Student: The target is a type II toxin-antitoxin system RelE/ParE family toxin from an unclassified Cenarchaeum.

Target sequence: MTSEVKWILVQSRQYEKHRKRYQHDQNVSKTLCERLKSLQDAKDPERLGDIKVGPLNGAYGTRLSKSVRLLFMVDRGAKIIRLLGIGDHKNVYHHD

Starting minibinder: NKKKKKKIKLLKKRVKRFLKLMKEDDGPTASAIANAQRQFAEAGGVSLREVKRIFREVLAEMQ

Backbone model:
């Protein structure tokens, strides 16, 4: 057992719904698996994201393809990463 | 014994935070709970049975 505590990936309802939409997209699915492993093992998972969803959520995004992103949120206190959703820029988050 | 108690205390703290976050997310699905429990067991170096017990304890405390 490692003393370095791995990040726990939390699947939100929205993430589960979105993941089903992409289940047959081999490129997105493969990249998602790679990103999830990287997030679990990361020292600073925020550095793996490059898009913030305004001041509303403090979320990060990482690219799964040219148009598809994984949105996640980092809770350092519990070492938890919330998987918020998957989609293109227009579908993954709203300012409304 | 003392190391185990520290592991359980830390795990309980993380589970409390997880469950609070999931309330903000309109409550977790059974699948999300089961997935998280498996991850907590692996990460914490404790059995899945222990993790499930801790989940029950934390849920009772949050009421």
């Amino acid at each position: 057992m490692t003393s370095e505590v791995k990040w726990i990936l939390v699947q939100s309802r929205q993430y589960e719904k979105h993941r089903k939409r992409y289940q047959h997209d081999q490129n997105v699915s493969k990249t998602l698996c790679e990103r999830l492993k990287s997030l679990q093992d990361a020292k600073d998972p925020e550095r793996l994201g490059d898009i913030k969803v305004g001041p509303l959520n403090g979320a990060y995004g990482t690219r799964l393809s040219k148009s598809v992103r994984l949105l996640f949120m980092v809770d350092r206190g519990a070492k938890i990463i919330r998987l918020l959703g998957i989609g293109d820029h227009k579908n993954v988050y709203h300012h409304d | 014994n003392k190391k185990k108690k520290k592991k359980i205390k830390l795990l309980k703290k993380r589970v409390k935070r997880f469950l609070k976050l999931m309330k903000e997310d309109d409550g977790p699905t059974a699948s999300a709970i089961a997935n998280a429990q498996r991850q907590f067991a692996e990460a914490g170096g404790v059995s899945l049975r222990e993790v499930k017990r801790i989940f029950r304890e934390v849920l009772a405390e949050m009421q």

All structures and binding outcomes here are computed predictions rather than measurements.

What does Ser31→Ala do in the binder's second helix?

Tutor: It is predicted to destabilize the complex. Serine only grazes the target's Glu16, and alanine makes no lasting contact, while binder Asp25 gains a salt bridge to target Arg82. These contacts do not readily explain the loss.

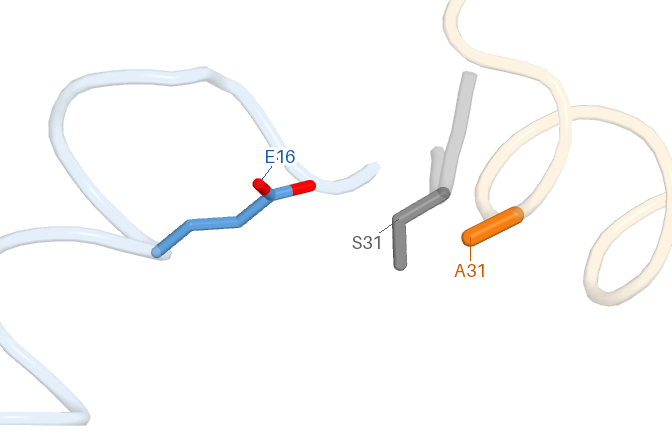
Ser31→Ala beside target Glu16, with the old side chain gray, the new one orange and target residues blue. Throughout, dashed lines are the polar contacts of just the one model drawn; the text goes by what most predictions agree on, which may be fewer bonds.

Student: How about Arg14→Leu, Arg17→Lys, Thr29→Arg and Ala32→His?

Tutor: Strong destabilization is predicted, with no reliable binding pose. In the first helix, Arg14 originally hydrogen-bonds to the target backbone at Lys6, Ala78 and Lys79, and Arg17 pairs with target Asp75. Loop residue Thr29 bonds to target Glu16, and Ala32 rests on target Gln11. Leucine cannot replace arginine's hydrogen bonds, though any of the mutations could contribute.

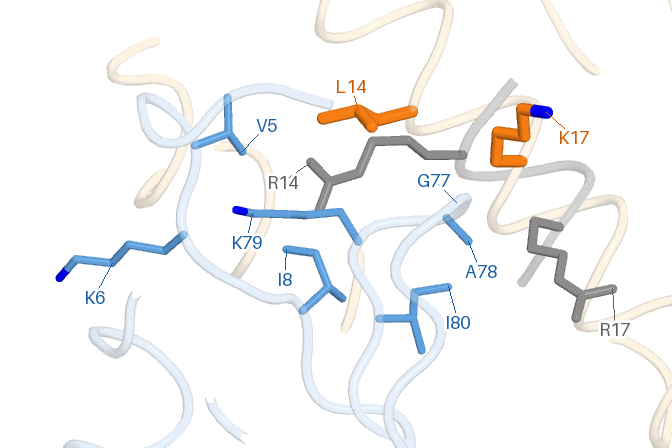
Arg14→Leu and Arg17→Lys near target Lys6, Ala78, Lys79 and Ile80.

Student: And Ala32→Phe with Gln39→Ser, in the second helix?

Tutor: This pair is predicted to destabilize the complex greatly, leaving the binder's placement uncertain. Gln39 lies against target Ile8 and Leu9, hydrogen-bonding to the target's Leu9 backbone and Gln40. Serine may be too short for that, and phenylalanine may crowd target Gln11.

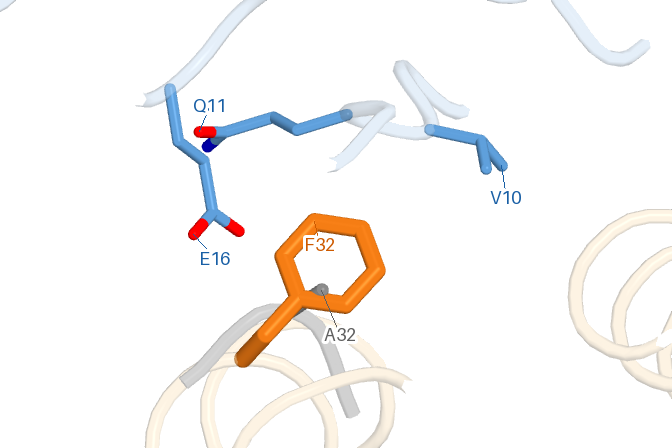
Ala32→Phe with target Val10, Gln11 and Glu16.

Student: What happens with Arg14→Tyr and Gly45→Gln?

Tutor: The predicted complex is much less stable. Tyrosine leans on target Lys79 without arginine's backbone hydrogen bonds, and binder Arg17 loses its salt bridge to target Asp75. Loop position 45 has no lasting contact either way, making position 14 the likelier cause.

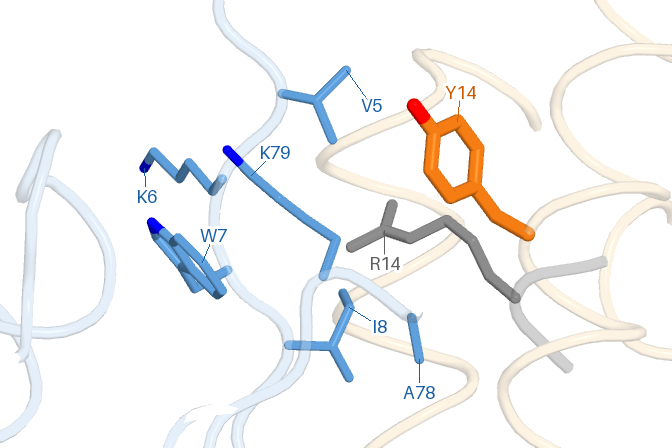
Arg14→Tyr among target Lys6, Ala78 and Lys79.

Student: What about Phe40→Ile alone?

Tutor: That is predicted to destabilize the complex. Both side chains reach target Ile8 from the second helix, but the broad aromatic ring may cover it better.

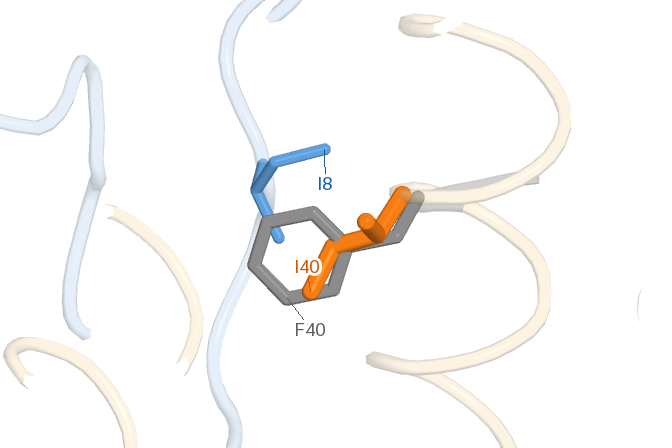
Phe40→Ile next to target Ile8.

Student: Suppose the design has Phe18→Ser, Leu21→Arg, Pro28→Asp and Asn35→Leu?

Tutor: A large destabilization is predicted, and no dependable pose emerges. Phe18 had covered target Val10, Leu21 had nestled against target Asp75, Ile80 and Arg82, and Asn35 had bonded to target Gln11. Putting polar groups on the first helix's hydrophobic face is a plausible cause.

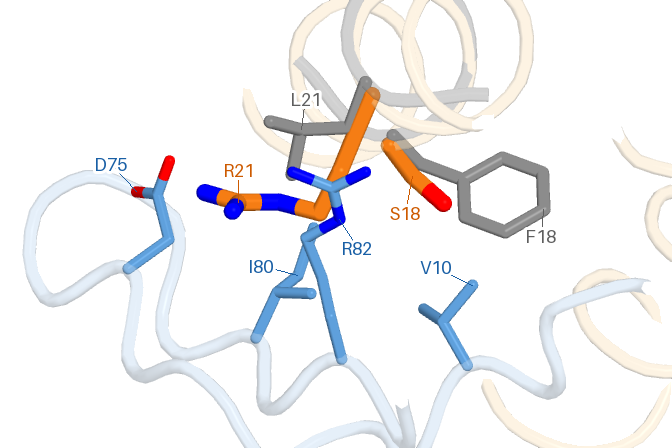
Leu21→Arg and Phe18→Ser laid onto the earlier design's pose, with target Val10, Asp75, Ile80 and Arg82.

Student: And Phe18→Tyr, Met22→Pro, Asp25→Gln and Phe40→Tyr?

Tutor: These are also predicted to destabilize the complex severely, with the pose unresolved. Met22 normally joins Phe18 on target Val10, while Asp25 touches target Ser12 and bonds to the backbone of target Arg13. Proline may break the helix carrying them, though its effect is not isolated.

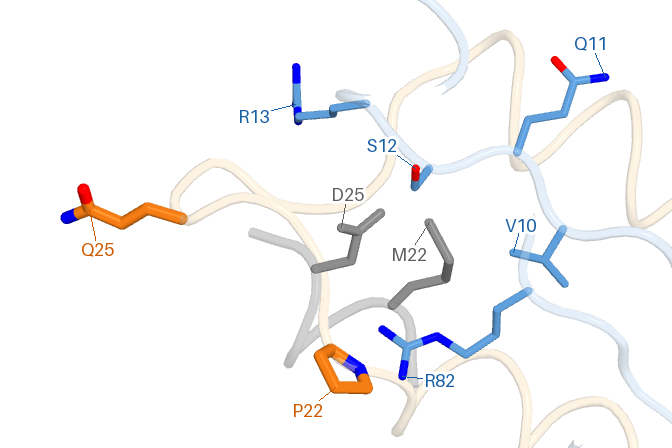
Asp25→Gln and Met22→Pro laid onto the earlier design's pose, with target Val10, Ser12 and Arg13.

Student: What do Arg14→Glu and Asp25→His do?

Tutor: Predicted stability drops sharply, and the binder cannot be placed with confidence. Both original residues hydrogen-bond to the target backbone. Glutamate's carboxylate cannot donate hydrogen bonds as arginine does, which probably contributes.

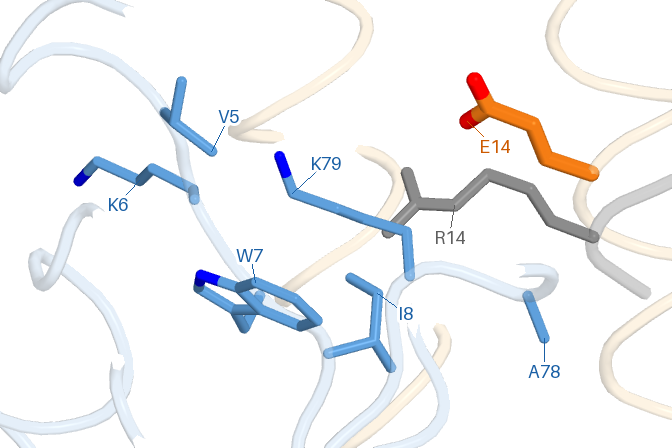
Arg14→Glu near target Lys6, Ala78 and Lys79.

Student: How do Asn1→Ser, Lys3→Glu, Lys16→Arg and Leu21→Ile fare?

Tutor: They are predicted to stabilize the complex, replacing the start as the best design so far. Only position 21 contacts the target: isoleucine keeps target Ile80 and Arg82 but leaves Asp75. Binder Asp25 also gains a salt bridge to target Arg82, but that appears in less stable designs too. Isoleucine may fit better, although the credit cannot be divided.

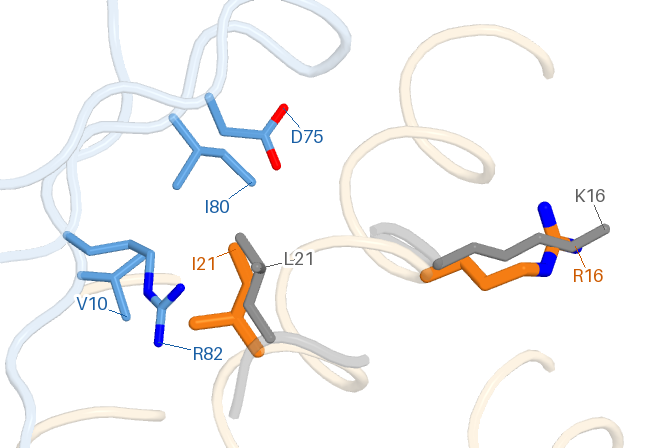
Leu21→Ile and Lys16→Arg with target Val10, Asp75, Ile80 and Arg82.

Student: What if Gly44→His is added to that design?

Tutor: Further stabilization is predicted, so it is kept. Neither residue makes a lasting target contact, so the interface offers no explanation. Replacing flexible glycine might steady the second helix.

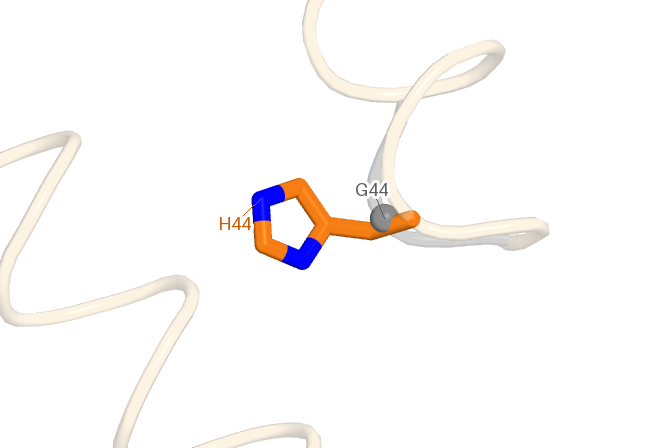
Gly44→His, with no target residue close enough to draw.

Student: And Phe18→Met, Ile21→Pro, Asp25→Glu and Thr29→Ile?

Tutor: This set is predicted to destabilize the complex heavily. Methionine still meets target Val10, but proline loses target Ile80, as does binder Arg17. Ile29 trades threonine's hydrogen bond to target Glu16 for contact with target Ser12 and Arg13. A distorted helix and the missing bond could both matter.

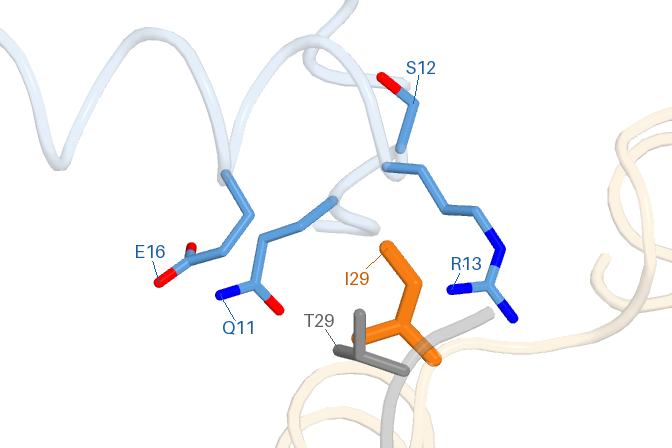
Thr29→Ile among target Gln11, Ser12, Arg13 and Glu16.

Student: What about Leu19→Phe with Asp26→Gly?

Tutor: Together they are predicted to stabilize the complex, giving the new best design so far. Position 19 stays off the interface, and loop position 26 loses its backbone hydrogen bond to target Arg13. However, binder Glu24 regains a salt bridge to target Arg82, and Asp25 regains its bond to the target's Arg13 backbone. Glycine's flexibility may let these neighbours settle, though phenylalanine could also contribute.

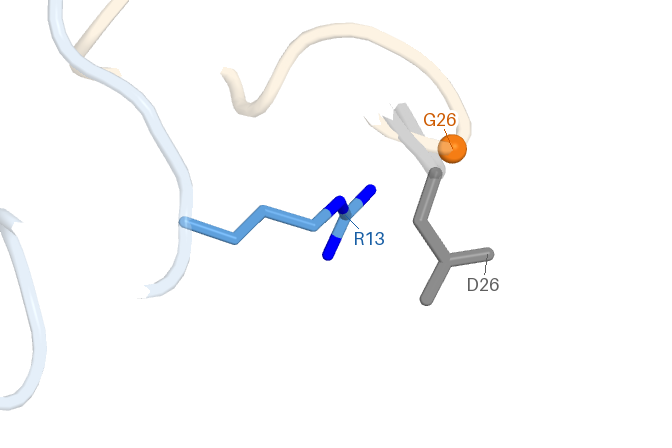
Asp26→Gly beside target Arg13.

Student: What does Asn35→Lys do?

Tutor: Predicted stability is essentially unchanged, so asparagine stays. By now Asn35 simply rests against target Gln11. Lysine hydrogen-bonds to it, perhaps gaining too little to repay the cost of restraining a long side chain.

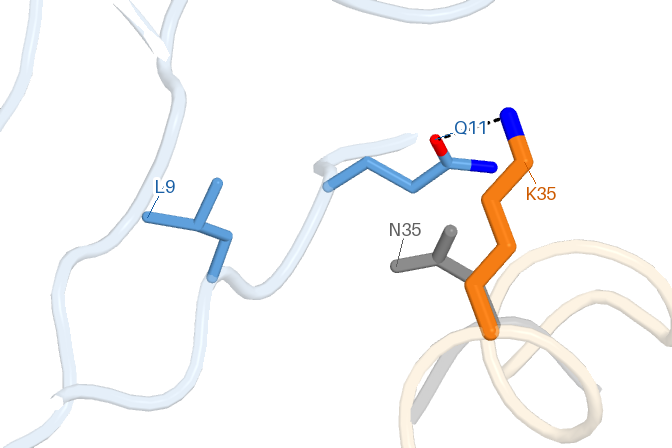
Asn35→Lys with target Leu9 and Gln11.

Student: And Lys6→Arg, in the binder's first helix?

Tutor: It is predicted to leave the complex about as stable, and is not kept. The charge is conserved and neither side chain holds the target. A new contact between binder Leu10 and target Thr2 brings no evident benefit.

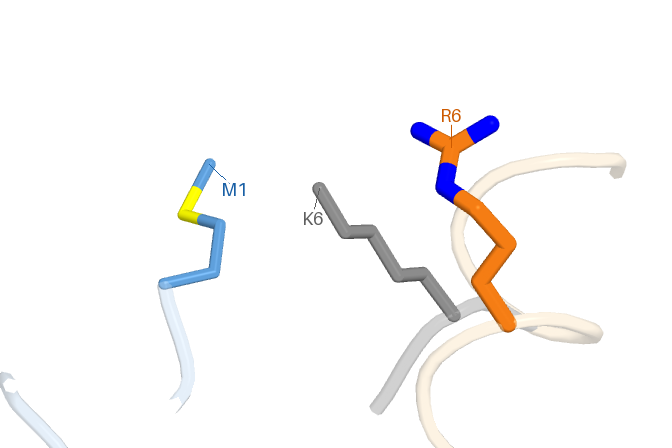
Binder Lys6→Arg near target Met1.

Student: How about Lys6→Gln, Arg17→Ala, Gly27→Ala and Ala32→His?

Tutor: The prediction is a greatly destabilized complex. Ala17 loses the salt bridge to target Asp75 and only brushes target Ala78 and Ile80, while Ala27 keeps its backbone bond to target Arg13. His32 hydrogen-bonds to the target's Gln11 backbone and Glu16, but binder Thr29 loses its hold on target Arg13 and Glu16. The new bonds apparently cannot offset the losses.

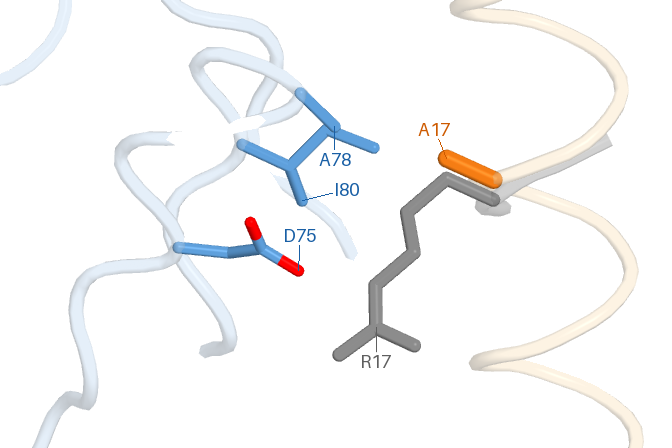
Arg17→Ala facing target Asp75, Ala78 and Ile80.

Student: What comes of Asp25→Ala and Asn35→Thr?

Tutor: They are predicted to destabilize the complex. Alanine gives up the contact with target Ser12 and the bond to the target's Arg13 backbone. Threonine bonds to target Gln11, as lysine did without harm, so losing aspartate is the likelier cause.

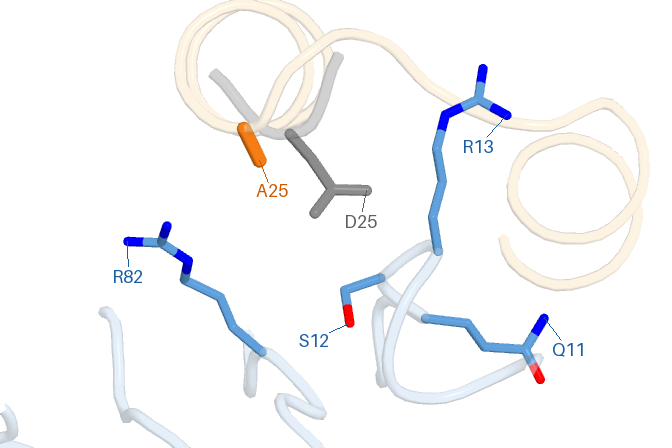
Asp25→Ala with target Gln11, Ser12, Arg13 and Arg82.

Student: And Arg17→Ile with Pro28→Gln?

Tutor: Destabilization is predicted here as well. Isoleucine still lies against target Ala78 and Ile80 but cannot pair with Asp75. Gln28 loses proline's faint touch on target Arg13, and binder Met22 leaves target Val10. The missing salt bridge is a reasonable suspect.

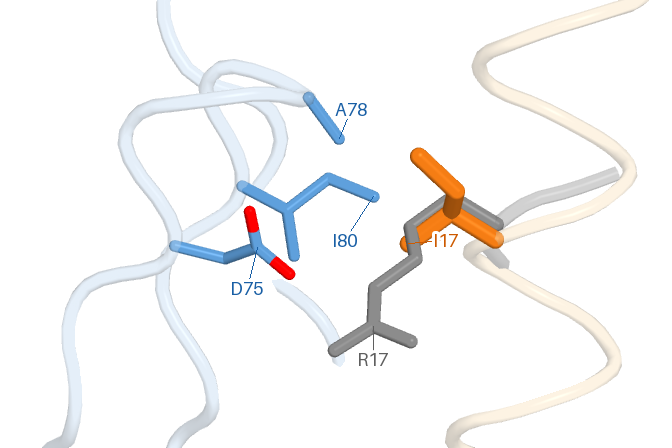
Arg17→Ile near target Asp75, Ala78 and Ile80.

Student: Which design is best overall?

Tutor: The one carrying Asn1→Ser, Lys3→Glu, Lys16→Arg, Leu19→Phe, Leu21→Ile, Asp26→Gly and Gly44→His. It is predicted to form a far more stable complex than the start, with a confidently modelled interface.

Final sequence: SKEKKKKIKLLKKRVRRFFKIMKEDGGPTASAIANAQRQFAEAHGVSLREVKRIFREVLAEMQ

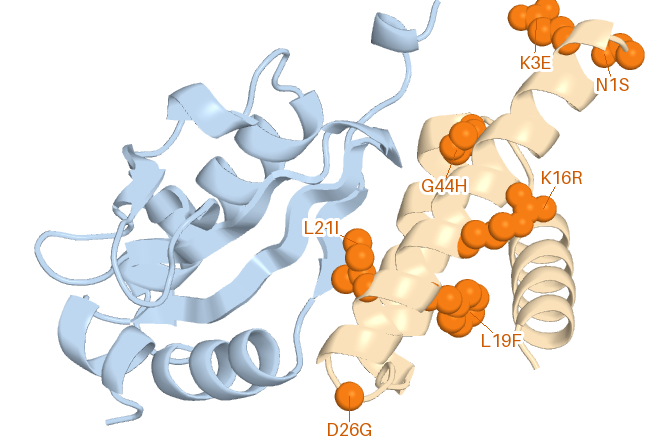
The whole final complex, with the target pale blue, the binder pale orange and side chains that differ from the start as orange spheres.

Student: So what does this target want from a binder?

Tutor: On the first helix, the predictions favor arginine at 14 to bond to the target backbone, and arginine at 17 to pair with target Asp75. Hydrophobic Phe18, Ile21 and Met22 cover target Val10 and Ile80, while acidic Glu24 and Asp25 meet the target's Arg82 and Arg13 backbone.

In the loop, the favored design uses Gly27's backbone to bond to target Arg13, and small, polar Thr29 to reach target Glu16. On the second helix, it keeps Gln39 for hydrogen bonds to target Leu9 and Gln40, aromatic Phe40 against target Ile8, and serine at 31. Position 35 tolerates lysine.

The predictions argue against prolines in the first helix, polar residues on its hydrophobic face, bulky residues at 32, and replacing Arg14, Arg17 or Asp25, although that evidence comes from combined mutations. They favor keeping the main contacts while making conservative or peripheral changes around them.